Fitting a nanobody to the strand edge of a DUF6916 protein

An exposed stretch of protein strand poses two chemical problems at once. Its backbone offers hydrogen bonds only to a partner in the right register, while the surrounding side chains mix oily surfaces with charges that are costly to bury. A nanobody faces such a site on this target, a DUF6916 family protein from Gammaproteobacteria. All the structures and effects on binding described here come from computer prediction, not from laboratory measurement.

The target sequence: MAELPTHAAFESQLNNTFEVQYDPEKPPEILTLKHISEISSIGGGFAGYGMTFVAPLAEGYLMQKQWPMKNDTLGEFSLFLVPGGPKEDSFEYNATLTFKQS

The starting nanobody: QVQLVESGGGLVQAGGSLRLSCAASGRTFSINAIGWFRQAPGKEREIVGAIFLYFDGTYYADSVRGRVTISRDYAQNTVYLQMNSLKPEDTAVYYCAADLNDRVFFEGREEDYNYWGQGTQVTVSS

Co-folded model of the target and the binder:
């Protein structure tokens, strides 16, 4: 699969949608990027940041997994999404990215 | 491979209570949800409720809401269906089933579940 978008690239898509195709014969899940944190140091020469994606609370949810995703601007990539649980009318997913700074 | 074995069925008077057990073995760490279904004579198998193992949530069908509780015992890999205020129309074969799919539905259909137990008969006399 393609390389991951940069922090700046994801930040440019705040409040925009991402598709997760869990079943090729069904409509994809549509997630909206609602939050992206600043890059921060996490020790050992590594840095990281987090993102929160939100889907409408509907018929179910995606289990934690490395999911293939698509965004109209950023193209195709994969993210490890962790379900954060239901809220009143939405379901949250979290992604944490870590990378070597130098 | 997952194996499921139901137990606890039997004959009970209307208004009574019964607890069913679903013992899971095999690749139990792959189970994302356990559902309880029932099939009365001449009827299609229908969902009673489910327990979602990642965040410990439950779902109950309207026909049994307020009368049943689904719980789990991690140490014994067992899920329970506690049924109270039983009615003759609750008479059915009760099945537990395991959902191992990456997309989990709260109100799952029969086809959403990958592994099934053999069933246990519950008979509610009037």
């Amino acid at each position: 699969m393609a390389e991951l978008p940069t922090h700046a690239a994801f930040e440019s898509q705040l409040n925009n949608t991402f598709e997760v195709q869990y079943d090729p014969e069904k409509p994809p899940e549509i997630l909206t990027l609602k939050h992206i944190s600043e890059i921060s140091s996490i020790g050992g020469g590594f840095a990281g940041y987090g993102m929160t994606f939100v889907a409408p609370l509907a018929e179910g949810y995606l289990m934690q997994k490395q999911w293939p995703m698509k965004n109209d601007t950023l193209g195709e990539f994969s993210l490890f999404l962790v379900p954060g649980g239901p809220k009143e009318d939405s379901f949250e997913y979290n992604a944490t990215l870590t990378f070597k700074q130098s | 491979q997952v194996q499921l074995v139901e137990s606890g069925g039997g004959l009970v008077q209307a208004g009574g209570s019964l607890r069913l057990s679903c013992a899971a073995s095999g690749r139990t760490f792959s189970i994302n949800a356990i559902g309880w279904f029932r099939q009365a004579p001449g009827k299609e198998r229908e969902i009673v409720g489910a327990i979602f193992l990642y965040f410990d949530g439950t779902y109950y069908a309207d026909s049994v809401r307020g009368r049943v509780t689904i719980s789990r015992d991690y140490a014994q890999n067992t899920v329970y269906l506690q049924m109270n205020s039983l009615k003759p129309e609750d008479t059915a074969v009760y099945y537990c089933a395991a959902d191992l799919n990456d997309r989990v539905f709260f109100e799952g259909r029969e086809e959403d579940y990958n592994y099934w137990g053999q069933g246990t008969q519950v008979t509610v006399s009037s």

Residues are numbered sequentially along each chain, without an antibody numbering scheme. The binder's CDR3 loop runs alongside the target, with backbone hydrogen bonds from binder residues 102, 104 and 106 to target Met63, Tyr61 and Glu59. CDR1 and CDR2 touch the neighboring surface. Every change is made to the binder, starting from the best design so far.

The first variant changes Phe106 to Lys in CDR3, where the ring rests against target Leu57, Glu59, Gly60, Tyr61 and Phe91. Predicted binding is about the same, and the starting design stays. Lysine keeps only the backbone bond to Glu59. Binder Phe55 meanwhile gains contact with target Pro83, Gly84 and Gly85, which may offset the missing ring.

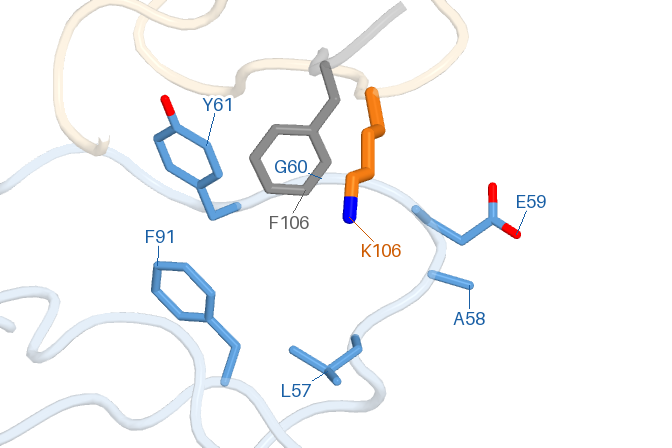
Phe106 to Lys near target Glu59, Tyr61 and Phe91, with the old side chain in gray, the new one in orange and target residues in blue. These views use one predicted model apiece and draw its polar contacts as dashes; a bond that most other predictions lack is treated as absent in the text.

Arg103 to Gln alters a CDR3 residue that lies across target Tyr22, Gly60 and Leu62 and forms a salt bridge with Glu29. The variant is far inferior by the score and is dropped. It cannot be placed reliably on the target, so any reason is a guess, but glutamine may be too small to cover this patch.

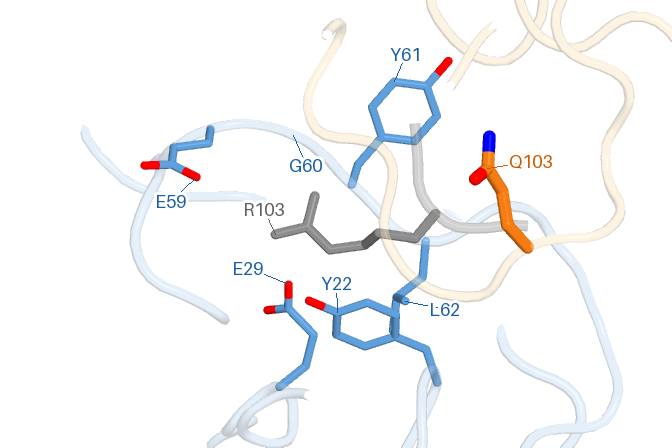
Arg103 to Gln, superimposed on the earlier design's pose, near target Tyr22, Glu29 and Leu62.

Asp102 to Glu lengthens an acidic CDR3 side chain that pairs with target Lys65 and touches Trp67. The score hardly moves, so aspartate remains. Glutamate preserves those interactions and the backbone bond while also leaning on target Met63, which binder Tyr54 and Val104 cease to touch. Either acid seems able to reach the lysine.

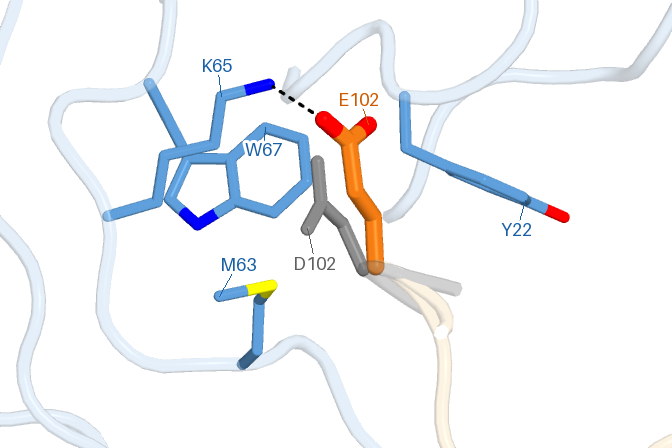
Asp102 to Glu beside target Met63, Lys65 and Trp67.

In CDR2, Phe55 to Arg replaces a ring that sits among target Tyr61, Pro86 and Phe91. Binding is predicted to be much weaker, and the change is discarded. The model finds no dependable arrangement for the complex. A plausible cause is that these largely nonpolar rings offer little to repay arginine for giving up water.

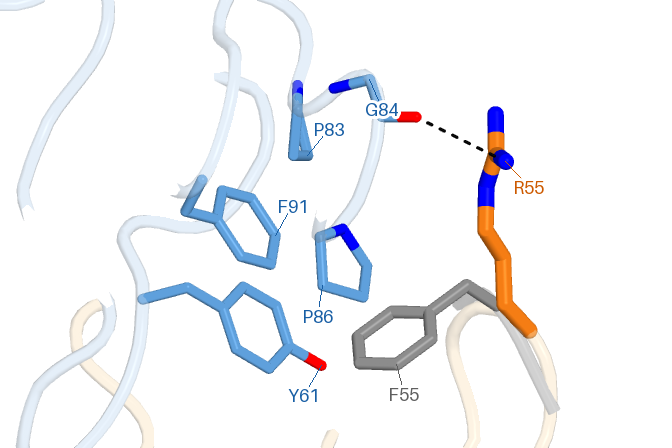
Phe55 to Arg near target Tyr61, Pro86 and Phe91.

Phe105 to Leu trims a CDR3 side chain whose only partner is target Glu59. This variant is superior by the score and becomes the best design so far. Leucine still touches Glu59. Elsewhere, binder Phe55 gains target Gly84 and Gly85, while binder Tyr54 and Val104 lose contact with Met63, and Tyr54 with Pro83. The ring at 105 appears dispensable, though the contacts do not clearly explain the gain.

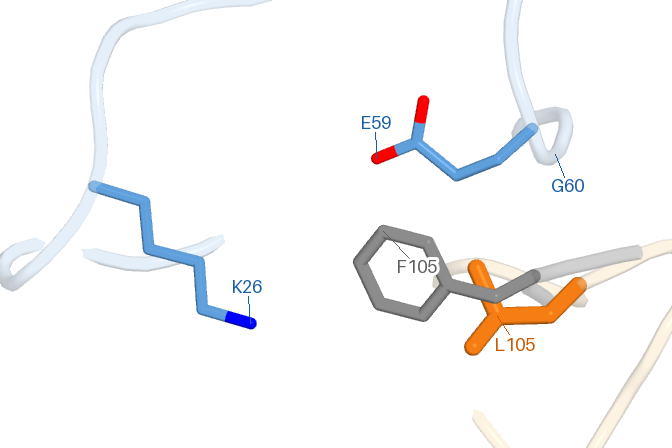
Phe105 to Leu near target Lys26, Glu59 and Gly60.

Leu105 to Asp swaps the new leucine, resting on target Glu59, for an acid. The result is predicted to bind more weakly, so leucine stays. Aspartate only grazes Glu59 and Gly60, and a salt bridge that binder Arg103 makes to Glu59 in the leucine design disappears. Repulsion between the neighboring acids is a likely reason.

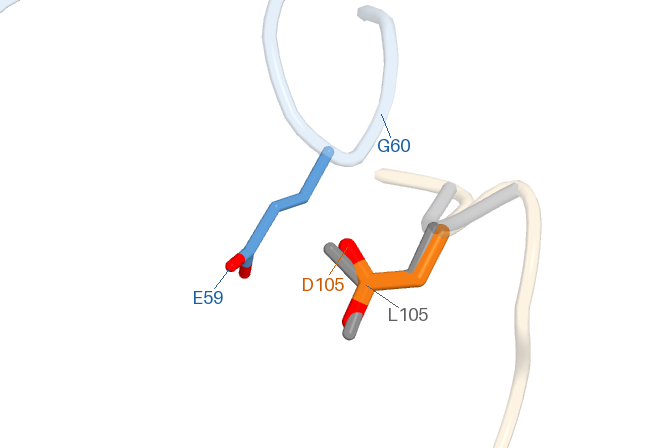
Leu105 to Asp beside target Glu59 and Gly60.

Asp102 to Gly removes the side chain that meets target Lys65 and Trp67. By the score this is inferior, and it is not kept. The backbone bond to Met63 survives, but the salt bridge and the tryptophan contact are gone. That suggests the side chain adds something beyond backbone pairing, although glycine may also loosen the loop.

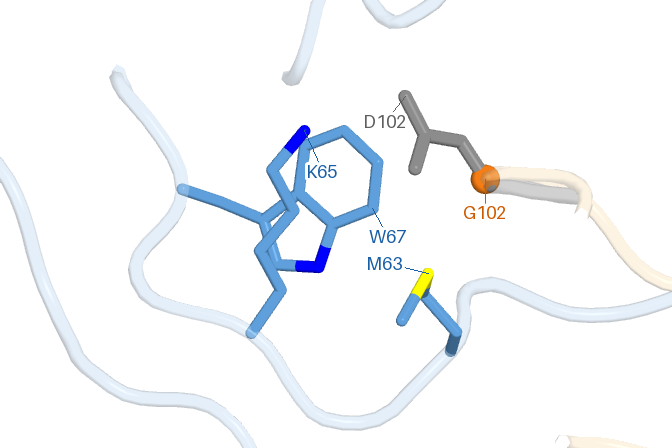
Asp102 to Gly near target Met63, Lys65 and Trp67.

Phe106 to Leu puts a smaller hydrophobic group where the ring now touches target Glu59, Gly60, Tyr61 and Phe91. Predicted binding weakens sharply, and phenylalanine is retained. Leucine holds the backbone bond and touches Glu59 and Tyr61, but misses Gly60 and Phe91. Those losses cannot be the whole explanation, since lysine gave up more in the starting design without a penalty.

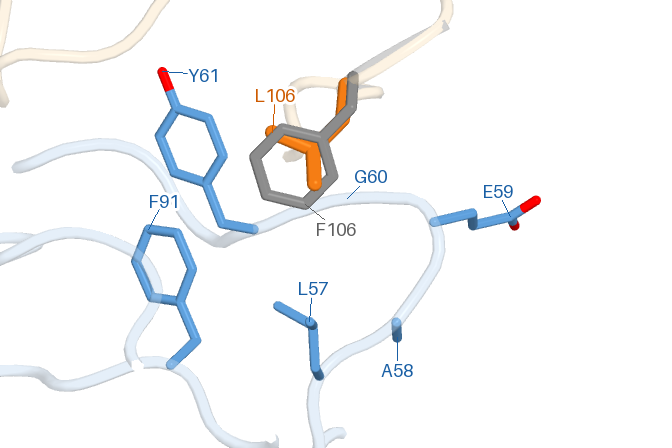
Phe106 to Leu among target Glu59, Gly60, Tyr61 and Phe91.

Val104 to Tyr and Phe106 to Asn arrive together in CDR3. The valine touches target Tyr61 and bonds to its backbone, while the phenylalanine spans Glu59 to Tyr61 and reaches Phe91. The pair is far inferior by the score and is set aside. No trustworthy binding geometry emerges. Crowding at 104 or a polar group at 106 could be responsible, and this variant cannot separate them.

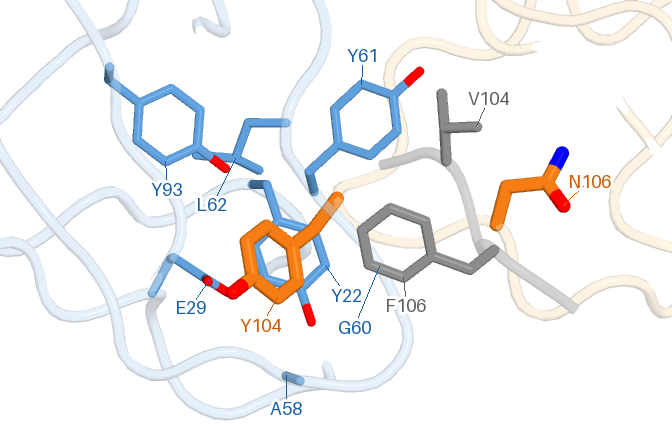
Val104 to Tyr and Phe106 to Asn, superimposed on the earlier design's pose, near target Gly60, Tyr61 and Leu62.

Phe55 to Arg returns, now in the Leu105 design, where the ring touches target Tyr61, Gly84, Gly85, Pro86 and Phe91. The variant is predicted to bind far more weakly and is dropped. This time the complex can be modelled, and arginine touches only Pro86. Binder Tyr54 regains target Pro83, but that appears a poor trade for a ring nestled among other rings.

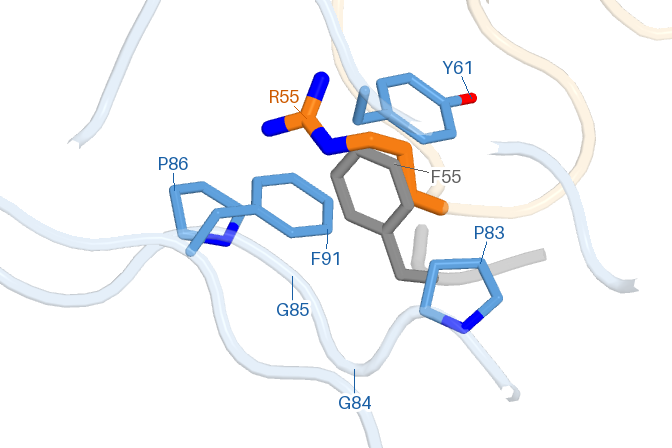
Phe55 to Arg near target Tyr61, Gly84, Gly85, Pro86 and Phe91.

Next door in CDR2, Tyr54 to Asp replaces a ring that by now touches only target Gln64. The variant is far superior by the score and takes over as the best design so far. Aspartate forms a hydrogen bond with the backbone of Gln64 and touches Pro83. A short polar side chain probably fits this spot more comfortably than a bulky ring making little contact.

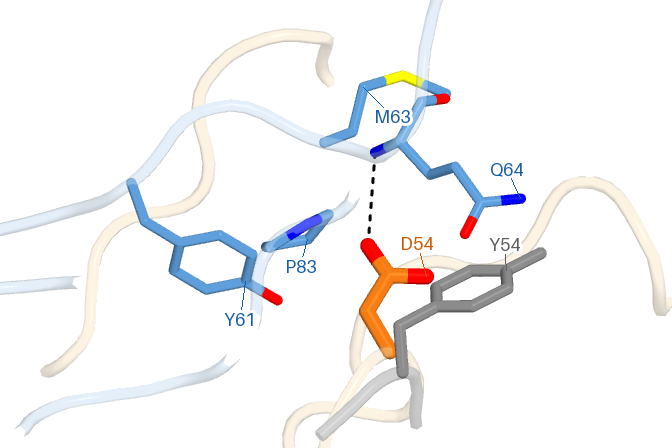
Tyr54 to Asp beside target Met63, Gln64 and Pro83.

Asn32 to Tyr enlarges a CDR1 residue lying against target Met63. Much weaker binding is predicted, so asparagine stays. Tyrosine touches the same methionine and finds no new partner, while binder Asp102 loses its close packing with that residue. The ring may crowd the adjacent CDR3, though so small a shift in contacts hardly accounts for so large a drop.

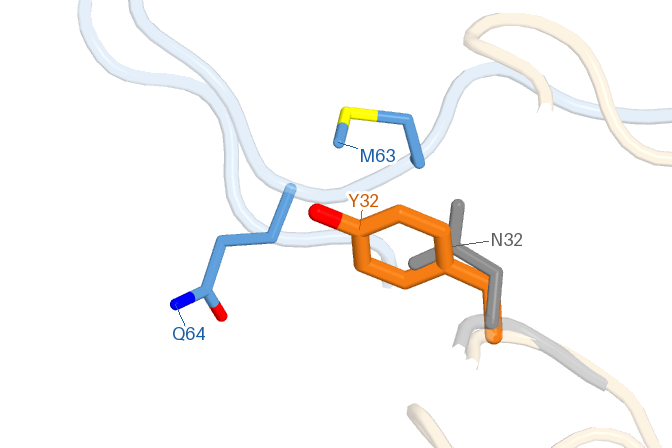
Asn32 to Tyr near target Met63 and Gln64.

Another variant combines Arg103 to Trp with Leu105 to Pro. The arginine covers target Tyr22, Gly60 and Leu62 and has salt bridges to Glu29 and Glu59, and the leucine touches Glu59. This design is predicted to bind more tightly, and both changes are carried forward. Tryptophan spreads over Tyr22, Glu29, Ala58, Gly60, Tyr61 and Leu62, while proline merely brushes Glu59 and Gly60. Binder Val104 regains contact with Met63, and Asp54 loses its hydrogen bond. Broad packing may outweigh the lost salt bridges, but this variant alone cannot assign the credit.

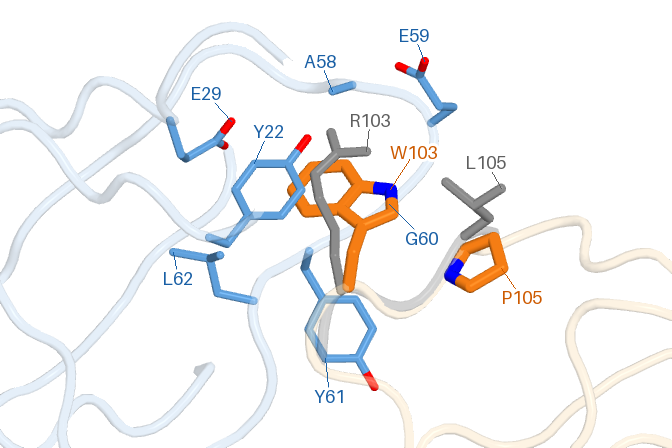
Arg103 to Trp and Leu105 to Pro near target Tyr22, Glu29, Glu59, Gly60 and Leu62.

Asp102 to Phe is paired with Val104 to Met. The aspartate engages target Lys65 and Trp67, and the valine touches Tyr61 and Met63. By the score the combination is far inferior, and neither change is kept. Both backbone bonds persist. Phenylalanine touches Met63 and Lys65 but loses the salt bridge and Trp67, while the new methionine touches only Tyr61. The missing acid would fit the glycine result, though either change could be at fault.

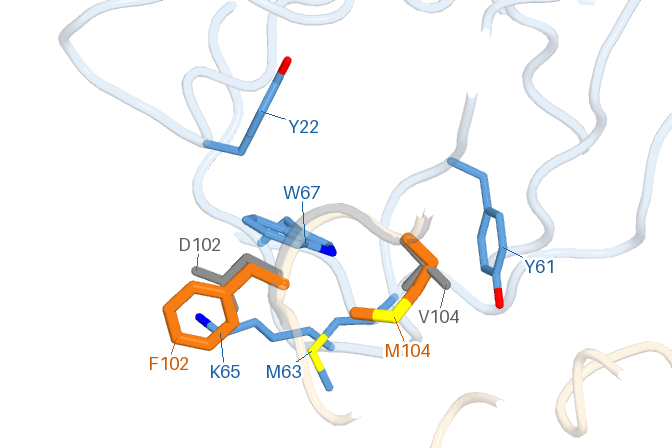
Asp102 to Phe and Val104 to Met near target Tyr61, Met63, Lys65 and Trp67.

Pro105 to Leu restores the earlier side chain where proline skims target Glu59 and Gly60. Predicted binding is essentially unchanged, so proline remains. Leucine rests on Glu59 again without evident benefit. Because this variant keeps Trp103 and matches the best design so far, the tryptophan probably supplied the gain from the earlier pair.

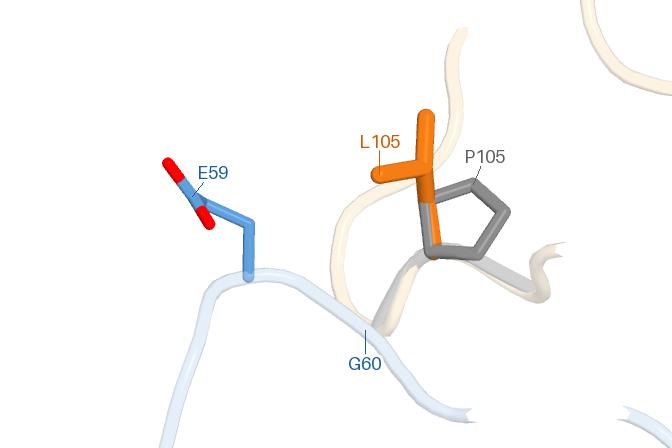
Pro105 to Leu beside target Glu59 and Gly60.

Asp102 to Glu is repeated in the Trp103 design, where aspartate still pairs with target Lys65 and touches Trp67. The two are about level by the score, and aspartate stays. Glutamate maintains these interactions and adds packing with Met63, which binder Val104 loses. Binder Asp54 recovers its bond to the Gln64 backbone. The acid's charge seems to matter more than its length.

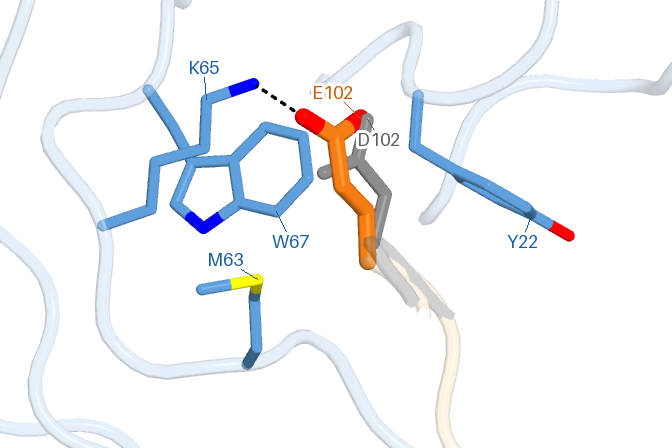
Asp102 to Glu near target Met63, Lys65 and Trp67.

The best design overall differs from the start by Tyr54 to Asp, Arg103 to Trp and Phe105 to Pro. It is predicted to bind far more tightly, and its interface is modelled with confidence.

Its sequence: QVQLVESGGGLVQAGGSLRLSCAASGRTFSINAIGWFRQAPGKEREIVGAIFLDFDGTYYADSVRGRVTISRDYAQNTVYLQMNSLKPEDTAVYYCAADLNDWVPFEGREEDYNYWGQGTQVTVSS

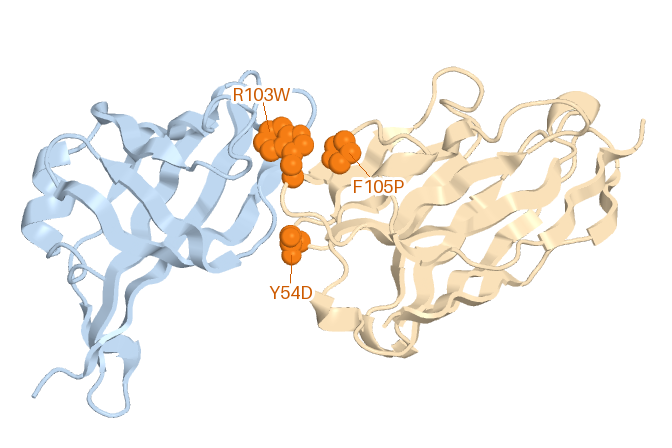
The final complex, with the target in pale blue, the binder in pale orange and the side chains that differ from the start as orange spheres.

For this target, the predictions favor a CDR3 that pairs its backbone with Glu59, Tyr61 and Met63 through binder positions 106, 104 and 102. They favor an acid at 102 facing target Lys65, and a large side chain at 103, tryptophan best among those tried, across Tyr22 and Leu62. Phenylalanine at binder 55 suits the patch around target Tyr61, Pro86 and Phe91. Phenylalanine is also the safest choice at 106, despite the tie with lysine. Valine is prudent at 104, although its replacements were never tried alone.

Around that core, the predictions prefer compact residues: aspartate at binder 54, asparagine at 32, and leucine or proline at 105. They argue against arginine at 55, tyrosine at 32, glutamine at 103, leucine at 106, removing the acid at 102, and placing an acid at 105 beside the target's Glu59.